# Substitutions in a nanobody against a YokE-like PH domain

A proline set within a β-strand, an unusual home for that residue, marked the binding site on the target, a YokE-like PH domain-containing protein from Paenisporosarcina. The site consisted mostly of strands bearing aromatic, aliphatic and basic side chains. All structures here, and all judgments of whether binding rose, fell or held, were computed rather than measured.

Target sequence: MNKEQHAMIVYTEVERKIDFYYKLQKIATHHELTITSENVTTARTKFTLNQVLDVSYRPFSSEAGILYLHTNQGVFPFNIHSNPQTFIDTFRSFK

Starting nanobody: EVQLVESGGGLVQAGGSLRLSCVASGIISDSETMAWYRQPPGNERDWVATIVGDETFYADSVKGRFTVSRDNAKNTLYLQMNSLEPEDTATYYCWDYDIQIWGQGTLVTVSS

Computed backbone of the complex, before any changes:
Amino acid sequence: MNKEQHAMIVYTEVERKIDFYYKLQKIATHHELTITSENVTTARTKFTLNQVLDVSYRPFSSEAGILYLHTNQGVFPFNIHSNPQTFIDTFRSFK
Amino acid sequence: EVQLVESGGGLVQAGGSLRLSCVASGIISDSETMAWYRQPPGNERDWVATIVGDETFYADSVKGRFTVSRDNAKNTLYLQMNSLEPEDTATYYCWDYDIQIWGQGTLVTVSS
Repeated sequence: MNKEQHAMIVYTEVERKIDFYYKLQKIATHHELTITSENVTTARTKFTLNQVLDVSYRPFSSEAGILYLHTNQGVFPFNIHSNPQTFIDTFRSFK
Repeated sequence: EVQLVESGGGLVQAGGSLRLSCVASGIISDSETMAWYRQPPGNERDWVATIVGDETFYADSVKGRFTVSRDNAKNTLYLQMNSLEPEDTATYYCWDYDIQIWGQGTLVTVSS
């Protein structure tokens, strides 16, 4: 293995598609947000750890909310349904 | 088919203001996350501002001078740019994170 995964959290994305009848379809998929000593990896993008300036969390309930990656390329939201504390603590251990 | 069309760019003197618009054409979407980026001449595309729901985030270089907002009834994303500096000269692009599409850009030139 060339990389070590130090923490992972599952997030959902709602993909919006316009079908043949011009109706909005919303499809949910599950993805992994992972962090290693070198990278933070999403389904769409791999950031170096230095590119990620902060990780923050806005809860909706005791077990659901939005995790934000604050990067030099933008702020990116992730809908999560589990406790993000291990992920956040791991990120901060690398700063 | 959804397309993003930016407008409002132009030539302005330093210290001036411009408001950029980005209109989504096609079927109305309730996209949660949209952003502005800019590409200075001969340089890489840089992040400017992001809106997630009703929360806004800004690059340090524009914080306090630029305001991102949107009018969902008009499917329009705005960027109010105040106290413009020559370093703000760039092609400004609208980006819809949720559907992963870019606009074609609008040129802003700030003269000293």

Residues were numbered sequentially along each chain, without an antibody numbering scheme. Each candidate was made from the best design so far, the baseline, and compared with it. Substitutions always refer to the binder.

## 1. V52T

V52 in CDR2 rested against the target's Y68 and P77. With V52T, predicted binding went down sharply, and no reliable pose emerged. Threonine has nearly the shape of valine but trades a methyl for a hydroxyl, which probably suited these two rings poorly.

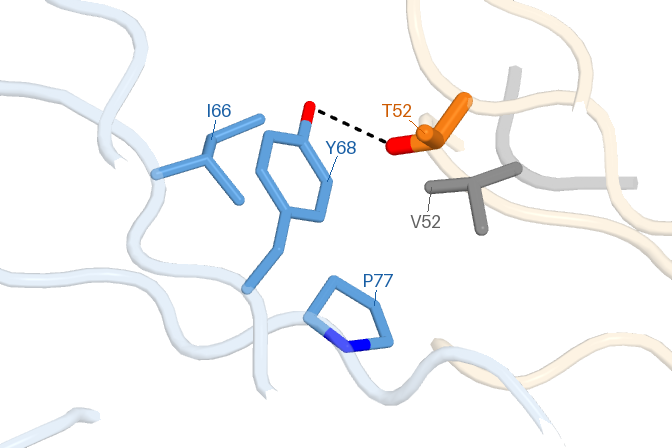
V52T beside target I66, Y68 and P77, with the old side chain gray, the new one orange and target residues blue. Each close-up shows one of several predicted models, with close polar atoms joined by dashes; the text goes by what most predictions agree on, which may be fewer bonds.

## 2. Y97N

Y97 in CDR3 lay against target R44 and F76, and its backbone hydrogen-bonded to R44. Predicted binding after Y97N deteriorated greatly. The binder's placement became uncertain, perhaps because a short amide offered too little nonpolar surface.

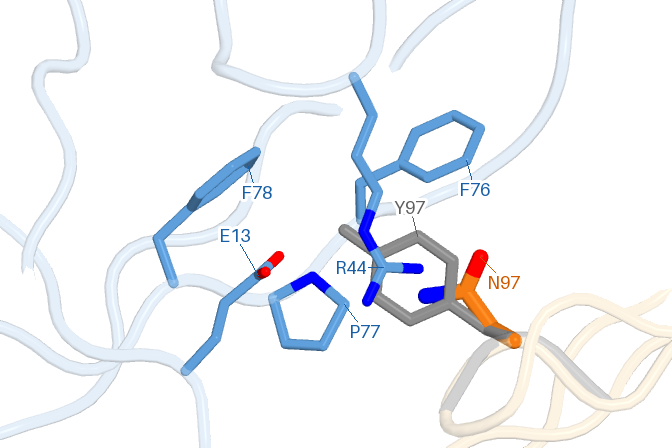
Y97N overlaid on the baseline pose, with target E13, R44, F76, P77 and F78.

## 3. T33K

T33 in CDR1 touched target P77. T33K seemed to help modelled binding and became the baseline. K33 kept the proline contact, plausibly through its long hydrocarbon stem. Elsewhere, binder E55 settled against target Y68, while binder Y97 left R44, met P77 and hydrogen-bonded to the backbone of V75. The benefit may have come from this rearrangement.

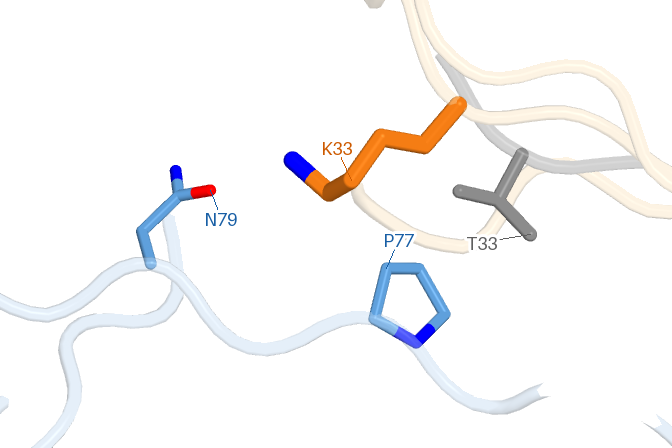
T33K with target P77 and N79.

## 4. D98E

D98 in CDR3 formed a salt bridge with target R16. D98E neither helped nor hurt predicted binding, so the baseline stayed. E98 only grazed target V14, E15 and R16, suggesting that the bridge mattered little in this setting.

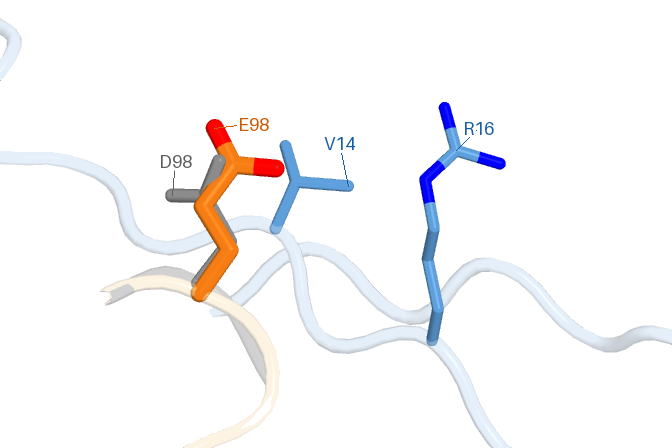
D98E with target V14 and R16.

## 5. T50I

T50 in CDR2 just brushed target V75. With T50I, computed binding fell steeply, leaving no dependable pose. So light a contact did not explain the loss, though the larger side chain may have lacked room.

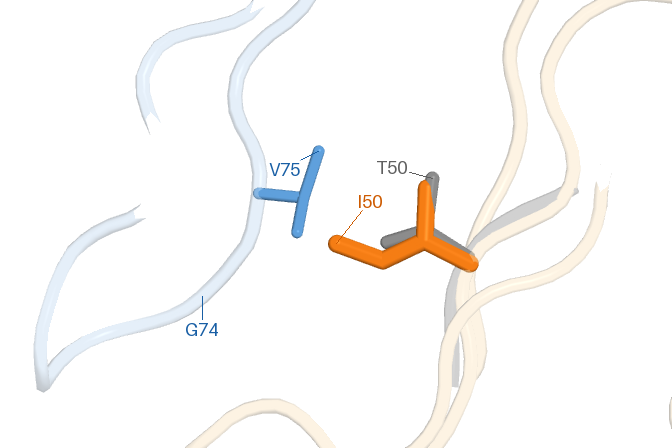
T50I overlaid on the baseline pose, with target G74 and V75.

## 6. I27N+Y97N

I27 in CDR1 leaned on target I18 and L24, while Y97 covered F76 and P77 and bonded to the V75 backbone. Predicted binding after I27N+Y97N was far poorer, and the complex could not be modelled convincingly. Y97N had been damaging alone on the starting design, so the effect of I27N remained unknown.

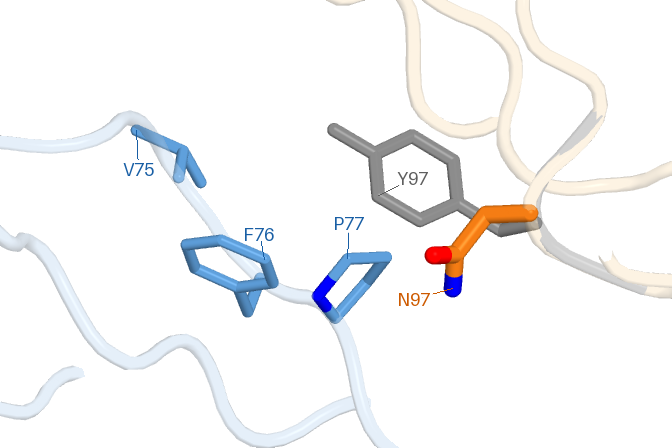
Y97N overlaid on the baseline pose, with target V75, F76 and P77.

## 7. F57T

F57 in CDR2 nestled against target Y68, H70 and V75. F57T seemed to hurt modelled binding badly, with no settled pose. A small polar side chain probably could not cover this largely aromatic patch.

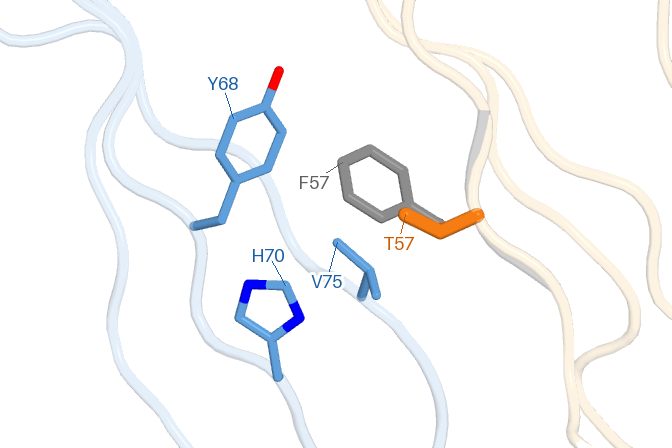
F57T overlaid on the baseline pose, with target Y68, H70 and V75.

## 8. I28V+V52A

I28 in CDR1 skimmed target L24, and V52 met Y68 and P77. Evaluation of I28V+V52A predicted much weaker binding and gave no trustworthy pose. Both substitutions removed nonpolar bulk. V52A was the likelier cause, given that position's earlier sensitivity, but it was not tested alone.

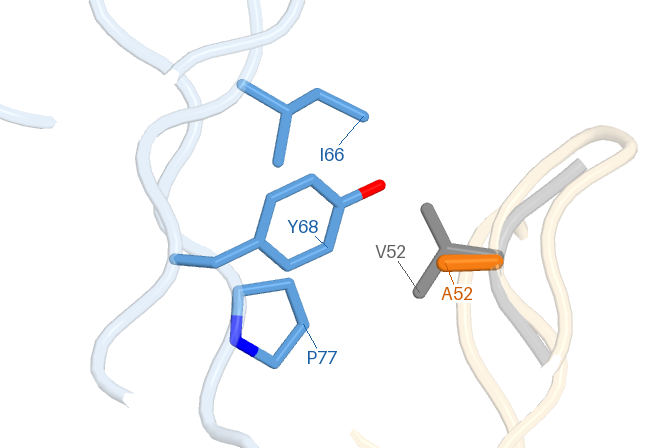
V52A overlaid on the baseline pose, with target I66, Y68 and P77.

## 9. T50A+F57Y

T50 lay at the edge of target V75, which F57 contacted along with Y68 and H70. With T50A+F57Y, predicted binding dropped heavily and the pose became unreliable. The tyrosine hydroxyl may have been hard to accommodate, or the threonine may have supported the binder's own structure; the pair could not separate these explanations.

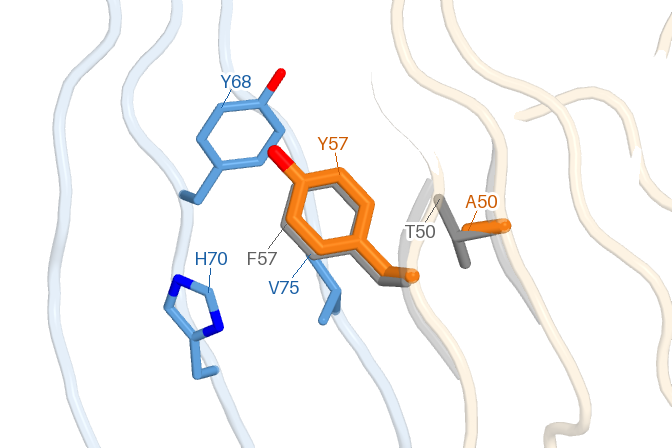
F57Y+T50A overlaid on the baseline pose, with target Y68, H70 and V75.

## 10. F57V

This candidate changed only the ring facing target Y68, H70 and V75. Computed binding after F57V deteriorated severely, without a credible pose. Valine is nonpolar but short, so hydrophobicity alone apparently did not suffice.

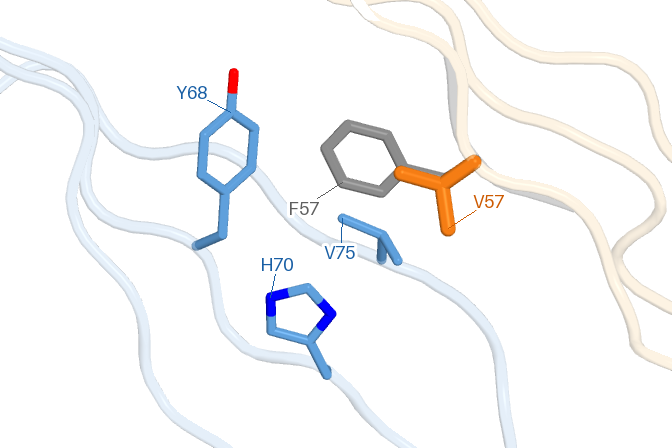
F57V overlaid on the baseline pose, with target Y68, H70 and V75.

## 11. T50L+D54L

In CDR2, T50 lightly touched target V75 and D54 formed a salt bridge with R58. T50L+D54L appeared very harmful to predicted binding, and the binder found no clear placement. Leucine cannot pair with arginine's charge, but every candidate that altered T50 had fared as poorly, so either substitution could have been responsible.

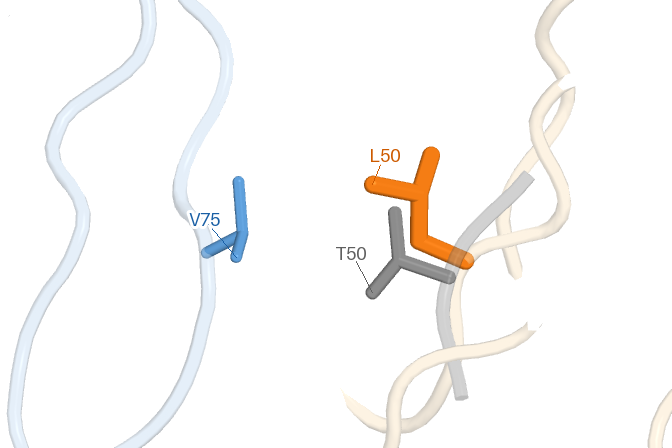
T50L with target V75.

## 12. I99W

I99 in CDR3 lay along target R16. I99W helped predicted binding and was carried forward into the baseline. W99 kept R16 and also reached target L24. The broad indole probably suited both, since it can lie against an arginine while covering a nearby aliphatic side chain.

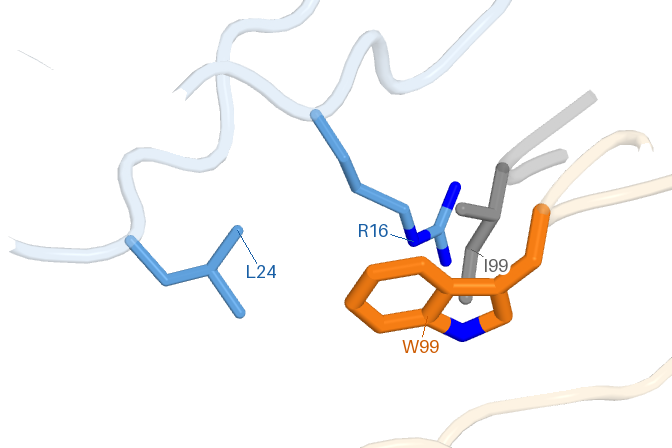
I99W with target R16 and L24.

## 13. D30W

D30 in CDR1 sat against target R16 and formed salt bridges with it and K26. With D30W, modelled binding went far down, and no dependable pose remained. This basic pair probably needed the carboxylate, and the added bulk may also have crowded the site.

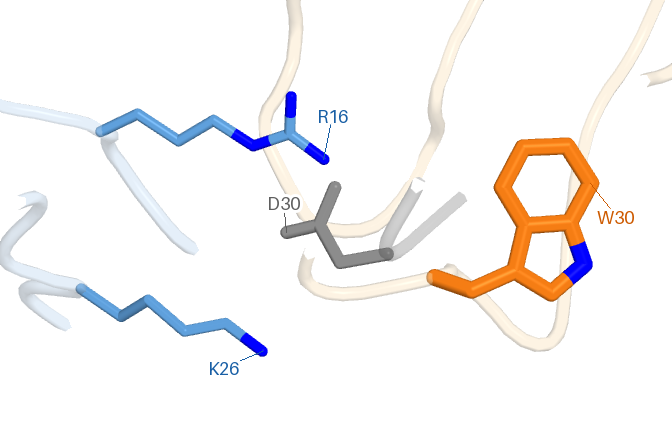
D30W with target R16 and K26.

## 14. Y97S

Y97 still contacted target F76, P77 and the backbone of V75. Predicted binding after Y97S worsened greatly. S97 made no lasting contact with the target, and binder E55 no longer lay against target Y68. Serine was presumably too short to span the gap.

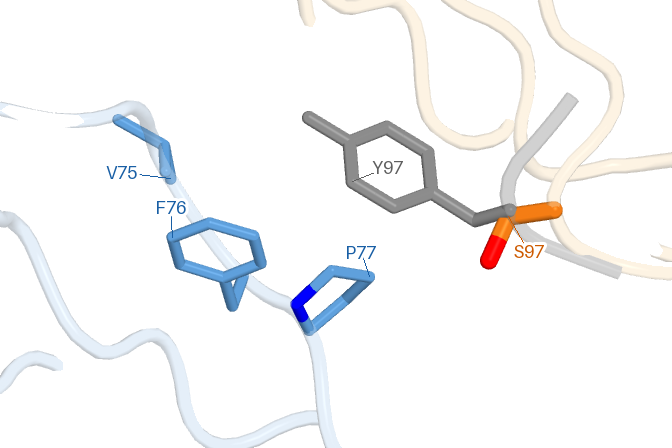
Y97S with target V75, F76 and P77.

## 15. I27M+E55Y

I27 now only brushed target L24. E55 in CDR2 lay against target R58 and Y68, forming a salt bridge with the first and a hydrogen bond with the second. I27M+E55Y seemed to hurt computed binding severely and left the pose uncertain. Losing the carboxylate was a plausible cause, although I27M could have contributed.

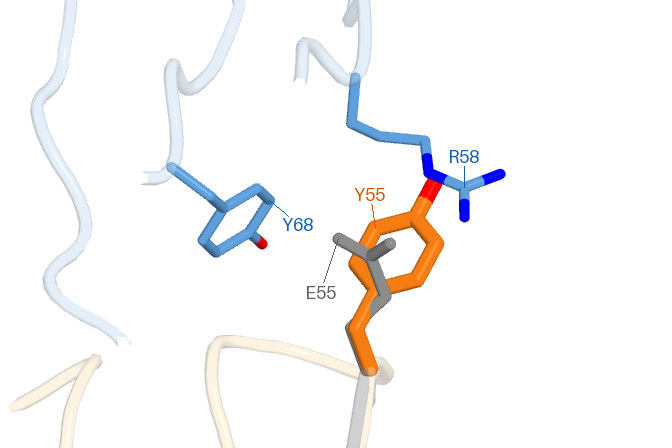
E55Y overlaid on the baseline pose, with target R58 and Y68.

## 16. Y97V+W99Y

Y97 met target V75, F76 and P77, while W99 bridged R16 and L24. Evaluation of Y97V+W99Y predicted a large loss of binding, with no convincing pose. Both side chains shrank and may have fallen short of their partners, but their effects could not be separated.

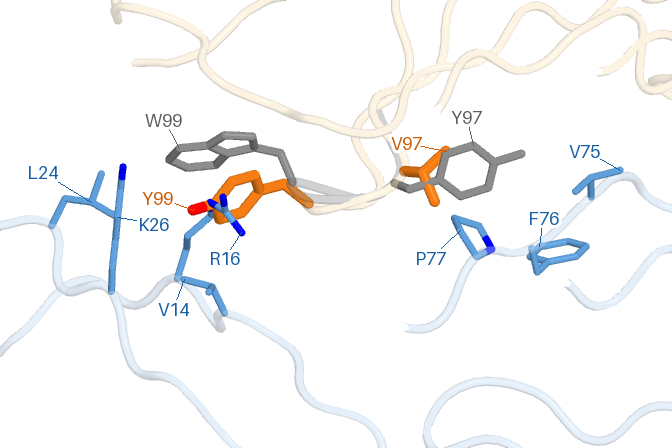
W99Y+Y97V overlaid on the baseline pose, with target V14, R16, L24, K26, V75, F76 and P77.

## 17. F57M

F57 remained against target Y68, H70 and V75. With F57M, predicted binding fell sharply and no firm pose was found. Even a long nonpolar side chain did not stand in for phenylalanine, suggesting that the flat, rigid ring mattered.

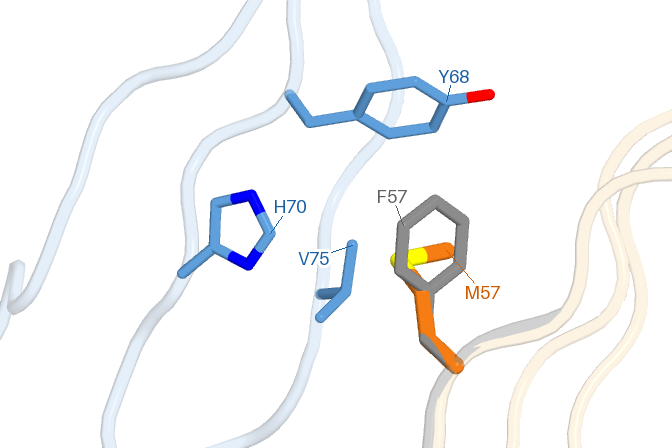
F57M overlaid on the baseline pose, with target Y68, H70 and V75.

## 18. Y97M+D98E

Y97 covered target F76 and P77 and bonded to the V75 backbone; D98 now leaned on R16 and hydrogen-bonded to it through the backbone. Predicted binding after Y97M+D98E improved, making this the baseline. M97 retained only P77, E98 lay against R16 with a salt bridge, and binder K33 gained a hydrogen bond to target N79.

Methionine may have supplied the nonpolar reach that shorter replacements lacked. D98E had been neutral alone, but that was before I99W, so neither substitution could take sole credit.

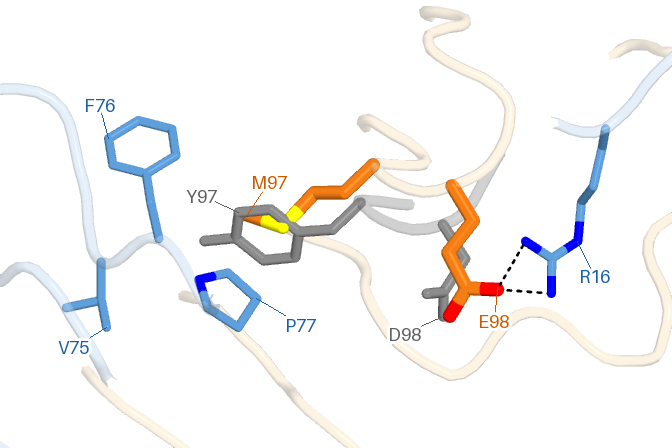
Y97M+D98E with target R16, V75, F76 and P77.

## 19. M97G

M97 rested on target P77. M97G seemed very damaging to modelled binding and yielded no reliable pose. Glycine removed the side chain that touched the proline and may also have loosened CDR3.

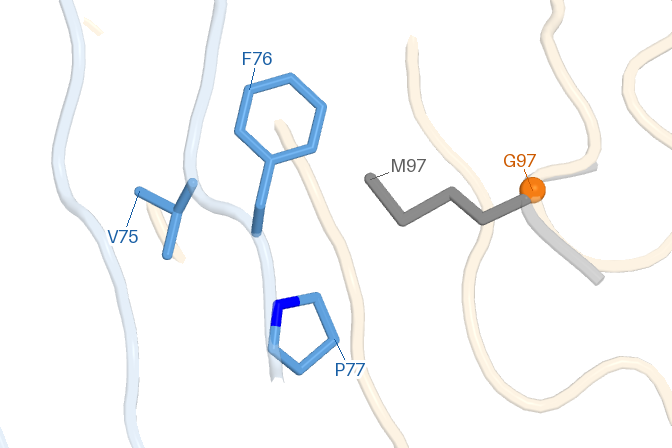
M97G with target V75, F76 and P77.

## What this target wants from a binder

The best design was candidate 18, carrying T33K+Y97M+D98E+I99W. It was predicted to bind far better than the starting nanobody, with a confidently modelled interface.

Final nanobody: EVQLVESGGGLVQAGGSLRLSCVASGIISDSEKMAWYRQPPGNERDWVATIVGDETFYADSVKGRFTVSRDNAKNTLYLQMNSLEPEDTATYYCWDMEWQIWGQGTLVTVSS

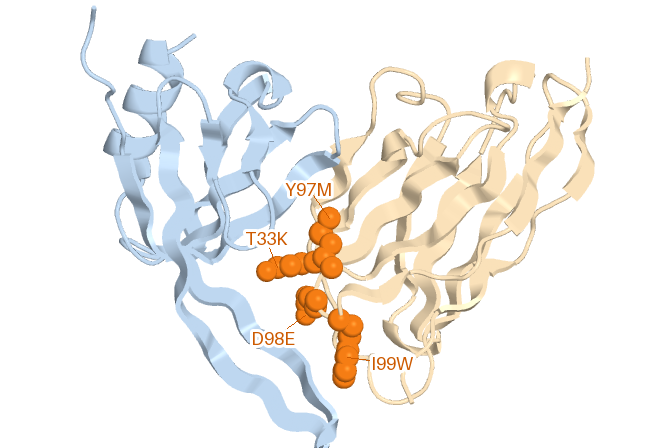
The final complex, with the target pale blue, the binder pale orange and side chains that differ from the start as orange spheres.

The predictions favored close nonpolar coverage of the target's Y68, H70, V75 and P77. That meant valine at binder position 52 and phenylalanine at 57, for which no tested replacement served. Position 97 favored a long, largely nonpolar side chain reaching P77, either tyrosine or, together with E98, methionine. Lysine at 33 also touched P77 and reached N79.

Around the target's basic residues, the models favored carboxylates: binder D30 for R16 and K26 and, less certainly, E55 for R58 and E98 for R16. Tryptophan at 99 covered target R16, I18 and L24, with binder I27 sharing the aliphatic pair. Binder Y37, W47 and Q100 contacted target Q73 to V75 or R44 but were never varied, so their importance was untested.

The predictions argued against short side chains at 97, polarity at 52, losing the ring at 57, and trading interface carboxylates for bulky uncharged residues. They also favored keeping T50, whose light contact with the target did not explain why every candidate that changed it fared so poorly.